# Fitting a nanobody to a bacterial DUF4402 protein

The surface this nanobody covers is a patch of strands and adjoining loops on a bacterial DUF4402 domain-containing protein. All structures and binding outcomes here come from computation, not from measurement.

Target sequence: MDVRFRVDESLVLQIETPVVDLGMIDPISKEMERRSAIMLTVFANTDWELVVKPSDDFISQNGDVIPINRLSLRVNGEDYVKMERDGVPLLKGGTTPEEGVPVNIDLRLKLTWDDVAGSYSTTLTFTLMRL

Starting nanobody: QVQLQESGGGLVQAGGSLRLSCTVSGRIRSTVTMGWFRQAAGKGREFVAAMHWINGATYHTDSVKGRFTISKDSAKNTMYLQMNSLKPEDTAVYYCAHSRFLGVYMREEKVDNWGQGTQVTVSS

Folding the sequences together gives this model.
């Protein structure tokens, strides 16, 4: 008698903060920090890597541009890393604890007074990839 | 750069206890897995226990489960392995390990940094 089964791979990214509004920022302050701006949880029973990629630089409704590298991310209280147009790696690992791996992201935005006044946005896409 | 130093090894009779310490010099990141491996004479290095530094979740290999307990003191940047009910087969060099590859257990090839090891000898 042959007993056979397959355990499916599971790779789940739980996102708790679909929108981050940093609000009004006075460029005289030169930078703005928002702690715990993005909160995610990773669940996996396989090897994985979490990466983030912006859709573009920060673009205003009038088409003014603030480069995306003015944004820095800090994962779980580690060092800040500048965002790049092609994205950046955040974490990697294997099978998670059953409660998952928490990912707490602080954001830091640097402004200069040469930046044109306006409402700016970008979209950050988080991708959890099987390794 | 993280550097690891083990201490607390020695000779103990079967049934006894030891507590190993791993002191971390340099900045320890919260998003890491810390753990213990051991290597008996003539054998490969095998996983013993691990801890996710950020949330304190632990995992112990079956042969030590219930007898060994991994713990930490974050203020001292020190990880511990409390070893109770020691057996002669626990005799080995014990290594502290550090990895940025997160997981419930550690794999030797994913370890970034090793300590120099501390000898534990359990006499019958």
């Amino acid at each position: 008698m042959d007993v056979r089964f397959r355990v499916d791979e599971s790779l789940v990214l739980q996102i708790e903060t679909p929108v981050v509004d940093l609000g009004m920022i006075d460029p005289i302050s030169k930078e703005m920090e928002r702690r715990s701006a993005i909160m995610l949880t990773v669940f996996a029973n396989t090897d994985w890597e979490l990466v983030v990629k912006p859709s573009d630089d920060f673009i205003s409704q009038n088409g003014d541009v603030i480069p995306i590298n003015r944004l820095s991310l800090r994962v779980n209280g580690e060092d800040y890393v500048k965002m790049e147009r092609d994205g950046v790696p955040l974490l990697k690992g294997g099978t998670t604890p059953e409660e998952g791996v928490p990912v707490n992201i602080d954001l830091r935005l640097k402004l200069t007074w040469d930046d044109v006044a306006g409402s700016y946005s970008t979209t950050l896409t988080f991708t959890l990839m099987r390794l | 750069q993280v550097q690891l130093q083990e201490s607390g090894g020695g000779l103990v009779q079967a049934g006894g206890s030891l507590r190993l310490s791993c002191t971390v010099s340099g900045r320890i990141r919260s998003t890491v897995t810390m753990g213990w491996f051991r290597q008996a004479a003539g054998k490969g290095r095998e996983f013993v226990a691990a801890m996710h530094w950020i949330n304190g979740a632990t995992y112990h290999t079956d042969s030590v489960k219930g007898r060994f307990t991994i713990s930490k003191d974050s203020a001292k940047n020190t990880m511990y392995l409390q070893m109770n009910s020691l057996k002669p087969e626990d005799t080995a060099v014990y290594y502290c390990a550090h990895s940025r590859f997160l997981g419930v257990y550690m794999r030797e090839e994913k370890v970034d940094n090793w300590g120099q090891g501390t000898q534990v000898t359990v006499s019958s």

Numbering runs sequentially along each chain rather than by an antibody scheme. Swaps are always in the nanobody, and each round is compared with the parent sequence, the best design so far.

## Round 1: T31N and G103D

What follows from an amide in CDR1 and an acid in CDR3?

Prediction: Affinity rises sharply, and both swaps carry forward. T31 hydrogen-bonds to target E78 and touches L91. N31 keeps these contacts and adds hydrogen bonds to target N76 and the V75 backbone, as suits a side chain that both donates and accepts. G103 only grazes the target, whereas D103 bonds to its T95 backbone, despite the like charge of nearby D47. Binder R27 also gains a salt bridge to target D79. Either swap could drive the gain.

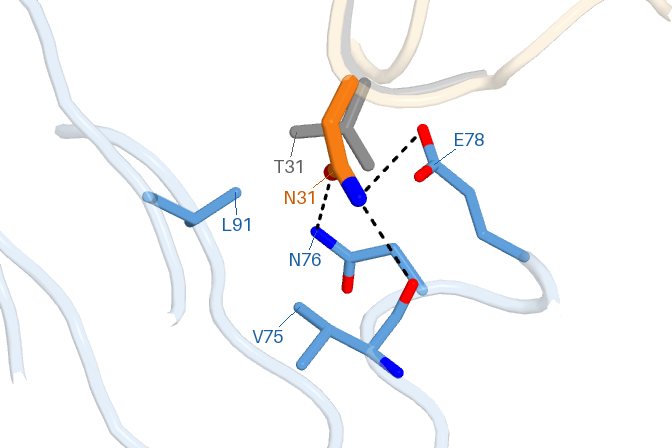
T31N beside target V75, N76, E78 and L91, with the old side chain gray, the new one orange and target residues blue. Here and below, any dashes link polar atoms that lie close in one sampled model; some don't hold up in repeat predictions, and the text doesn't count them.

## Round 2: H52V, I54Y and F101N

How do two CDR2 swaps fare alongside an amide in CDR3?

Prediction: The variant binds far more weakly and cannot be placed reliably. In the parent sequence, H52 and I54 rest against target P97 and P102, while F101 lies across target D47 and K92 to G94. Losing that broad ring may hurt, but so may reshaping the proline contacts.

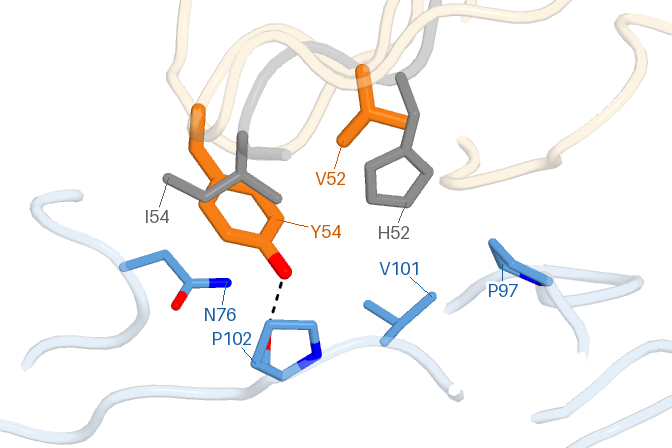
I54Y and H52V near target N76, P97, V101 and P102.

## Round 3: R27I and N31D

What if CDR1 loses a positive charge and gains a negative one?

Prediction: Affinity falls steeply, leaving the binding geometry uncertain. Isoleucine cannot make R27's salt bridge to target D79. Aspartate lacks N31's side-chain hydrogen-bond donor and would put an acid beside target E78, so repulsion is plausible.

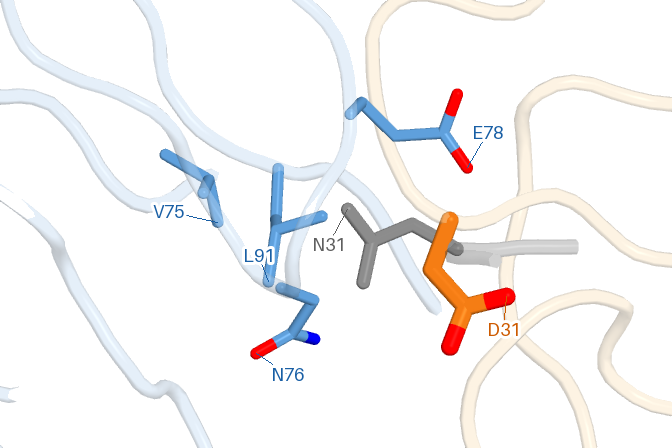
N31D near target V75, N76, E78 and L91.

## Round 4: R29E and N31R

Does it matter where CDR1 carries its charges?

Prediction: Binding is much weaker, with no dependable model of the complex. R29 forms salt bridges with target E78 and D79, which glutamate would likely repel. Arginine at 31 has a suitable charge but may be too long for asparagine's close hydrogen bonds.

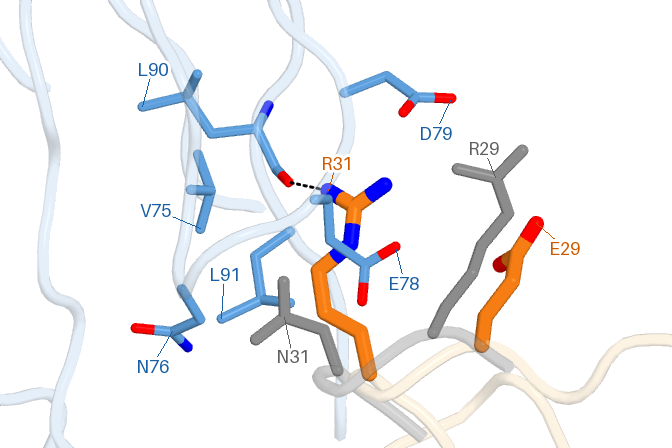
N31R and R29E near target V75, N76, E78, D79 and L91.

## Round 5: N55D and R100H

What comes of an acid in CDR2 and a histidine in CDR3?

Prediction: Affinity drops by a wide margin. N55 hydrogen-bonds to the target's G100 backbone, but D55 merely brushes its P102. R100 pairs with target E78, while the shorter, mostly neutral H100 only skims K92. Packing shifts elsewhere too, and the new contacts apparently cannot replace the lost polar ones.

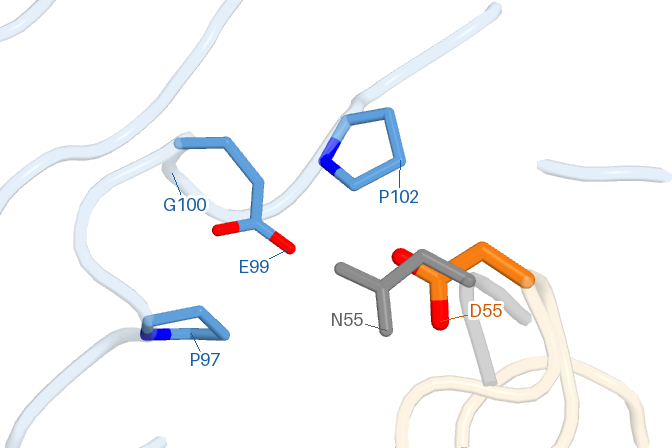
N55D near target P97, E99, G100 and P102.

## Round 6: R27S and F101Q

How do polar, uncharged replacements in CDR1 and CDR3 behave?

Prediction: This design binds far more weakly, and its position is unresolved. Serine gives up R27's salt bridge to target D79, and glutamine lacks the flat face that F101 presents to target G93 and G94. Either loss could be responsible.

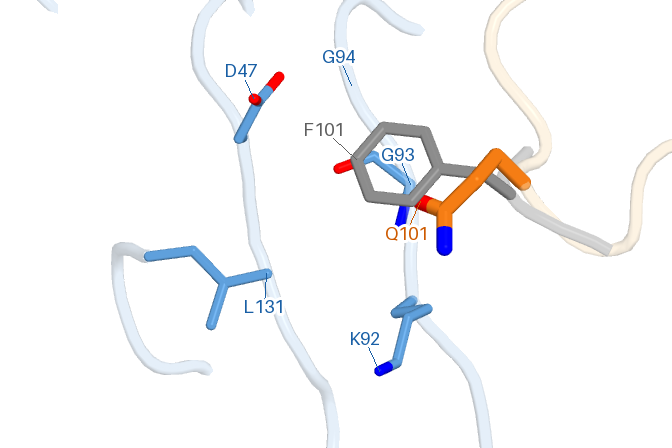
F101Q near target D47, K92, G93 and G94, with the variant laid onto the earlier design's pose.

## Round 7: N31S, I54L and V104L

What does a conservative swap in each CDR do?

Prediction: Affinity is essentially unchanged, and the parent sequence stays. S31 still hydrogen-bonds to target N76 and E78 but loses V75 and L91. L54 adds target N76 to isoleucine's P102 contact, and L104 keeps valine's backbone bond to target T95 while reaching P97. Gains and losses may cancel.

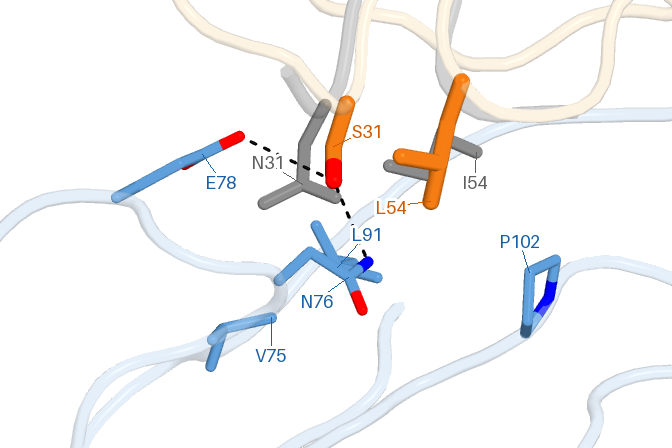
N31S and I54L near target V75, N76, E78, L91 and P102.

## Round 8: S30A, N31S and F101Y

What happens when CDR1 is trimmed and a CDR3 ring gains a hydroxyl?

Prediction: Affinity falls heavily, and no trustworthy arrangement emerges. Alanine removes the S30 hydroxyl, the likely partner of the target's N76 backbone, and tyrosine may crowd F101's site by target D47 and K92. Since N31S is tolerated in round 7, suspicion leans toward these other swaps.

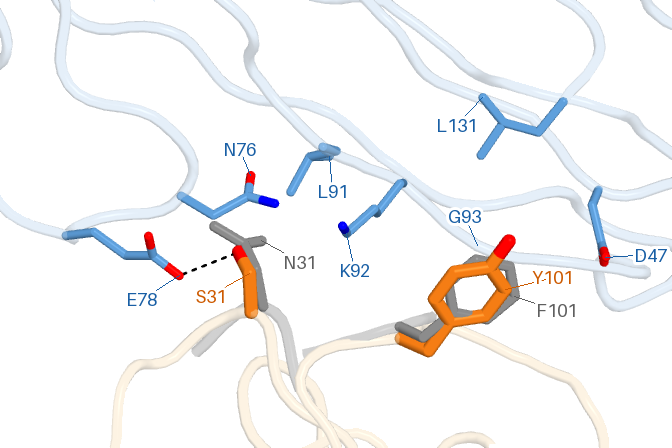
N31S and F101Y near target D47, N76, E78, L91, K92 and G93.

## Round 9: R29F and V104L

How does a more hydrophobic pair in CDR1 and CDR3 fare?

Prediction: The nanobody binds more tightly, and this becomes the parent sequence. F29 gives up arginine's salt bridges but still leans against target E78. L104 retains the backbone bond to target T95 and extends valine's packing to T96 and P97. That extra coverage may help, though neither swap is tested alone. Position 29 evidently need not be charged.

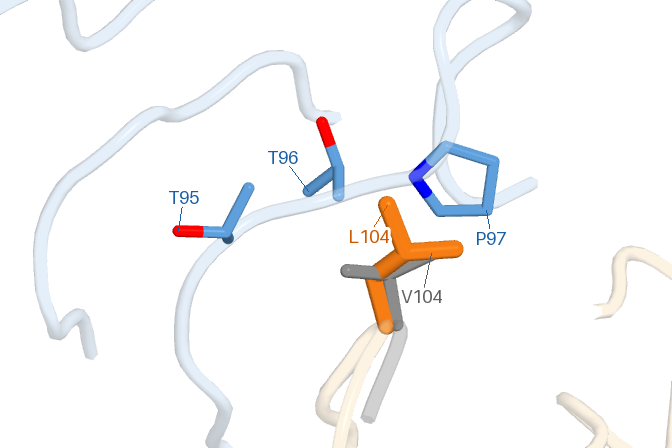
V104L beside target T95, T96 and P97.

## Round 10: F29Y and D103Y

What do tyrosines in CDR1 and CDR3 bring?

Prediction: Binding weakens greatly, and the model cannot settle on a placement. Y29 adds only a hydroxyl to the ring beside target E78. Y103 is the bigger change, replacing the acid that bonds to the target's T95 backbone with a ring that may not fit.

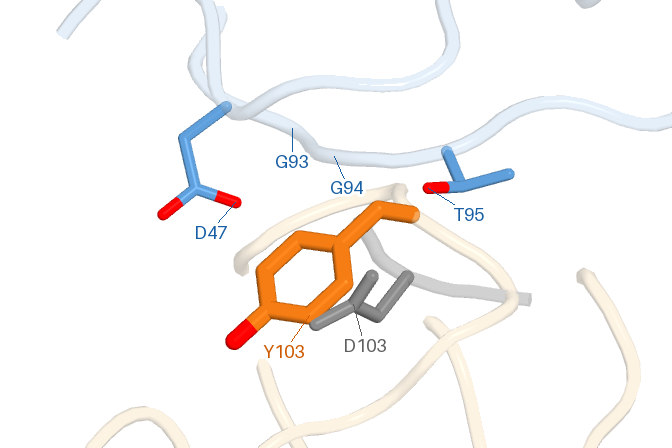
D103Y near target D47, G93, G94 and T95.

## Round 11: N31Y, F101L and L104G

What if CDR1 gains a ring while CDR3 loses bulk?

Prediction: Affinity declines sharply, with no credible bound structure. Tyrosine may overfill N31's site by target V75, N76 and E78. Leucine lacks F101's flat face against target K92 to G94, and glycine removes L104's side chain from target T95 to P97. Their effects cannot be separated.

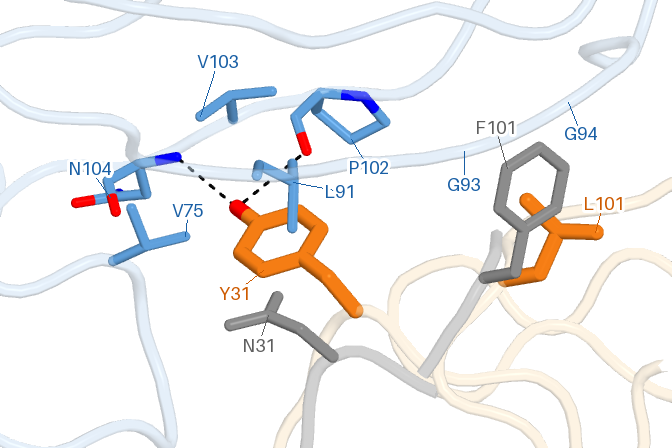
N31Y and F101L near target V75, L91, G93 and G94.

## Round 12: H52L, I54L and Y105K

How do two CDR2 leucines combine with a CDR3 lysine?

Prediction: Affinity rises, and all three swaps enter the parent sequence. L52 takes over histidine's contact with target P97. I54 by now touches only target N76, while L54 also reaches P102. K105 settles against target T95, which tyrosine hardly meets, and binder L102 gains target W48. Leucine plausibly suits the nonpolar proline rings, but the credit belongs to the set.

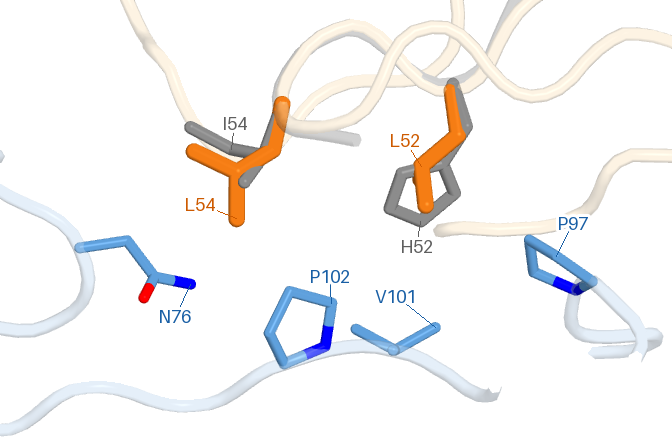
H52L and I54L near target N76, P97, V101 and P102.

## Round 13: N31Q, R100M and D103E

What follows from lengthening two polar side chains and replacing a CDR3 arginine?

Prediction: The variant binds more weakly. Q31 bonds to the backbone of target V75 and N104 but loses N31's hold on E78. M100 cannot form arginine's salt bridge to that same acid, and binder F29 and S30 lose it too. E103 drops the bond to target T95 while staying near D47. Letting go of E78 is a likely cost.

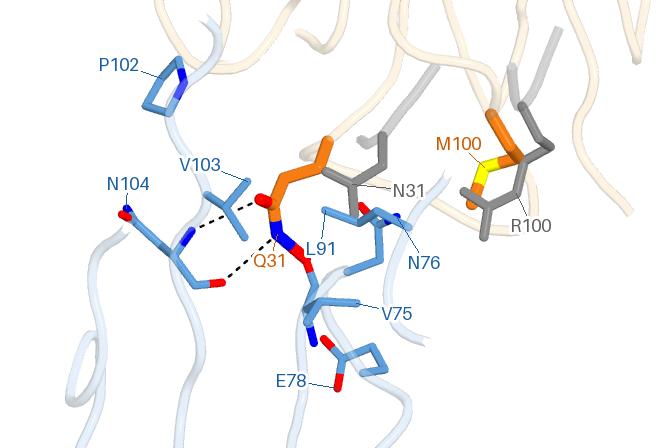
N31Q and R100M near target V75, N76, E78, L91 and N104.

## Round 14: R27Y and F101R

What if CDR1 trades arginine for a ring and CDR3 does the reverse?

Prediction: Affinity falls a long way, and the docking is uncertain. Tyrosine forfeits R27's salt bridge to target D79. Arginine at 101 could in principle pair with target D47, but it removes phenylalanine's packing and brings a positive charge toward target K92.

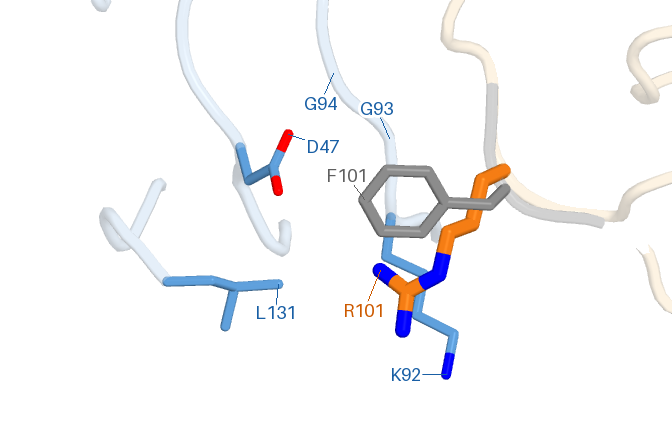
F101R near target D47, K92, G93 and G94, with the variant laid onto the earlier design's pose.

## Round 15: R27H and L52Q

How do histidine in CDR1 and glutamine in CDR2 compare?

Prediction: Binding is weaker. H27 scarcely reaches target D79, so arginine's salt bridge is gone. Q52 still meets target P97 as leucine does, but binder L54, L102 and K105 lose target P102, W48 and T95, respectively. Both the lost charge and the looser packing may contribute.

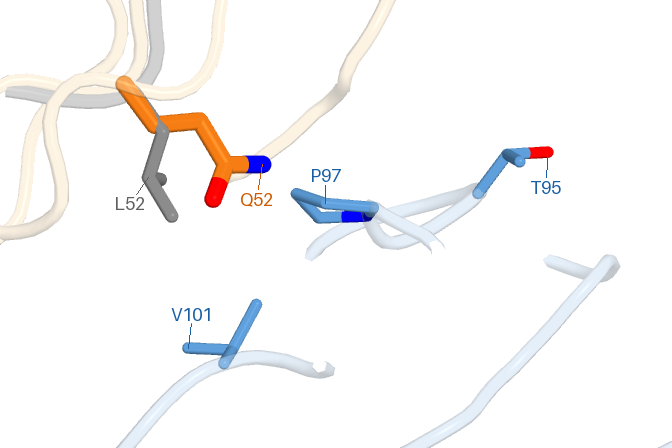
L52Q near target T95, P97 and V101.

## What the target wants from a binder

The best design comes from round 12 and carries R29F, T31N, H52L, I54L, G103D, V104L and Y105K. It is predicted to bind far more tightly than the start, with a confidently modelled interface.

Final nanobody: QVQLQESGGGLVQAGGSLRLSCTVSGRIFSNVTMGWFRQAAGKGREFVAAMLWLNGATYHTDSVKGRFTISKDSAKNTMYLQMNSLKPEDTAVYYCAHSRFLDLKMREEKVDNWGQGTQVTVSS

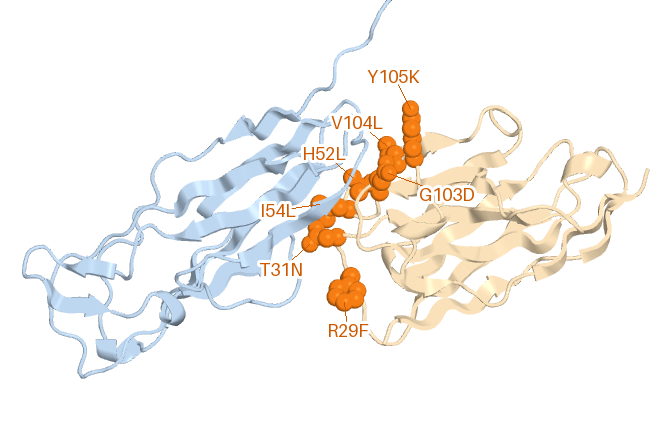
The whole final complex, with the target pale blue, the nanobody pale orange and side chains that differ from the start as orange spheres.

Because swaps always come in groups, preferences at single positions are inferences. At the target's acidic loop, the predictions favor binder R27 facing D79 and R100 facing E78, with compact hydrogen-bonding side chains at 30 and 31, especially N31. Position 29 accepts phenylalanine.

Along target K92 to T95, they favor binder F101's ring, backbone hydrogen bonds from L102 and L104, aspartate at 103 and lysine at 105. Binder R107 pairs with target D47, though it is never varied. Leucines at 52, 54 and 104 cover target P97 and P102.

The predictions discourage acids at binder positions 29, 31 and 55, long or bulky residues at 31 and 103, and giving up R27, R100 or F101.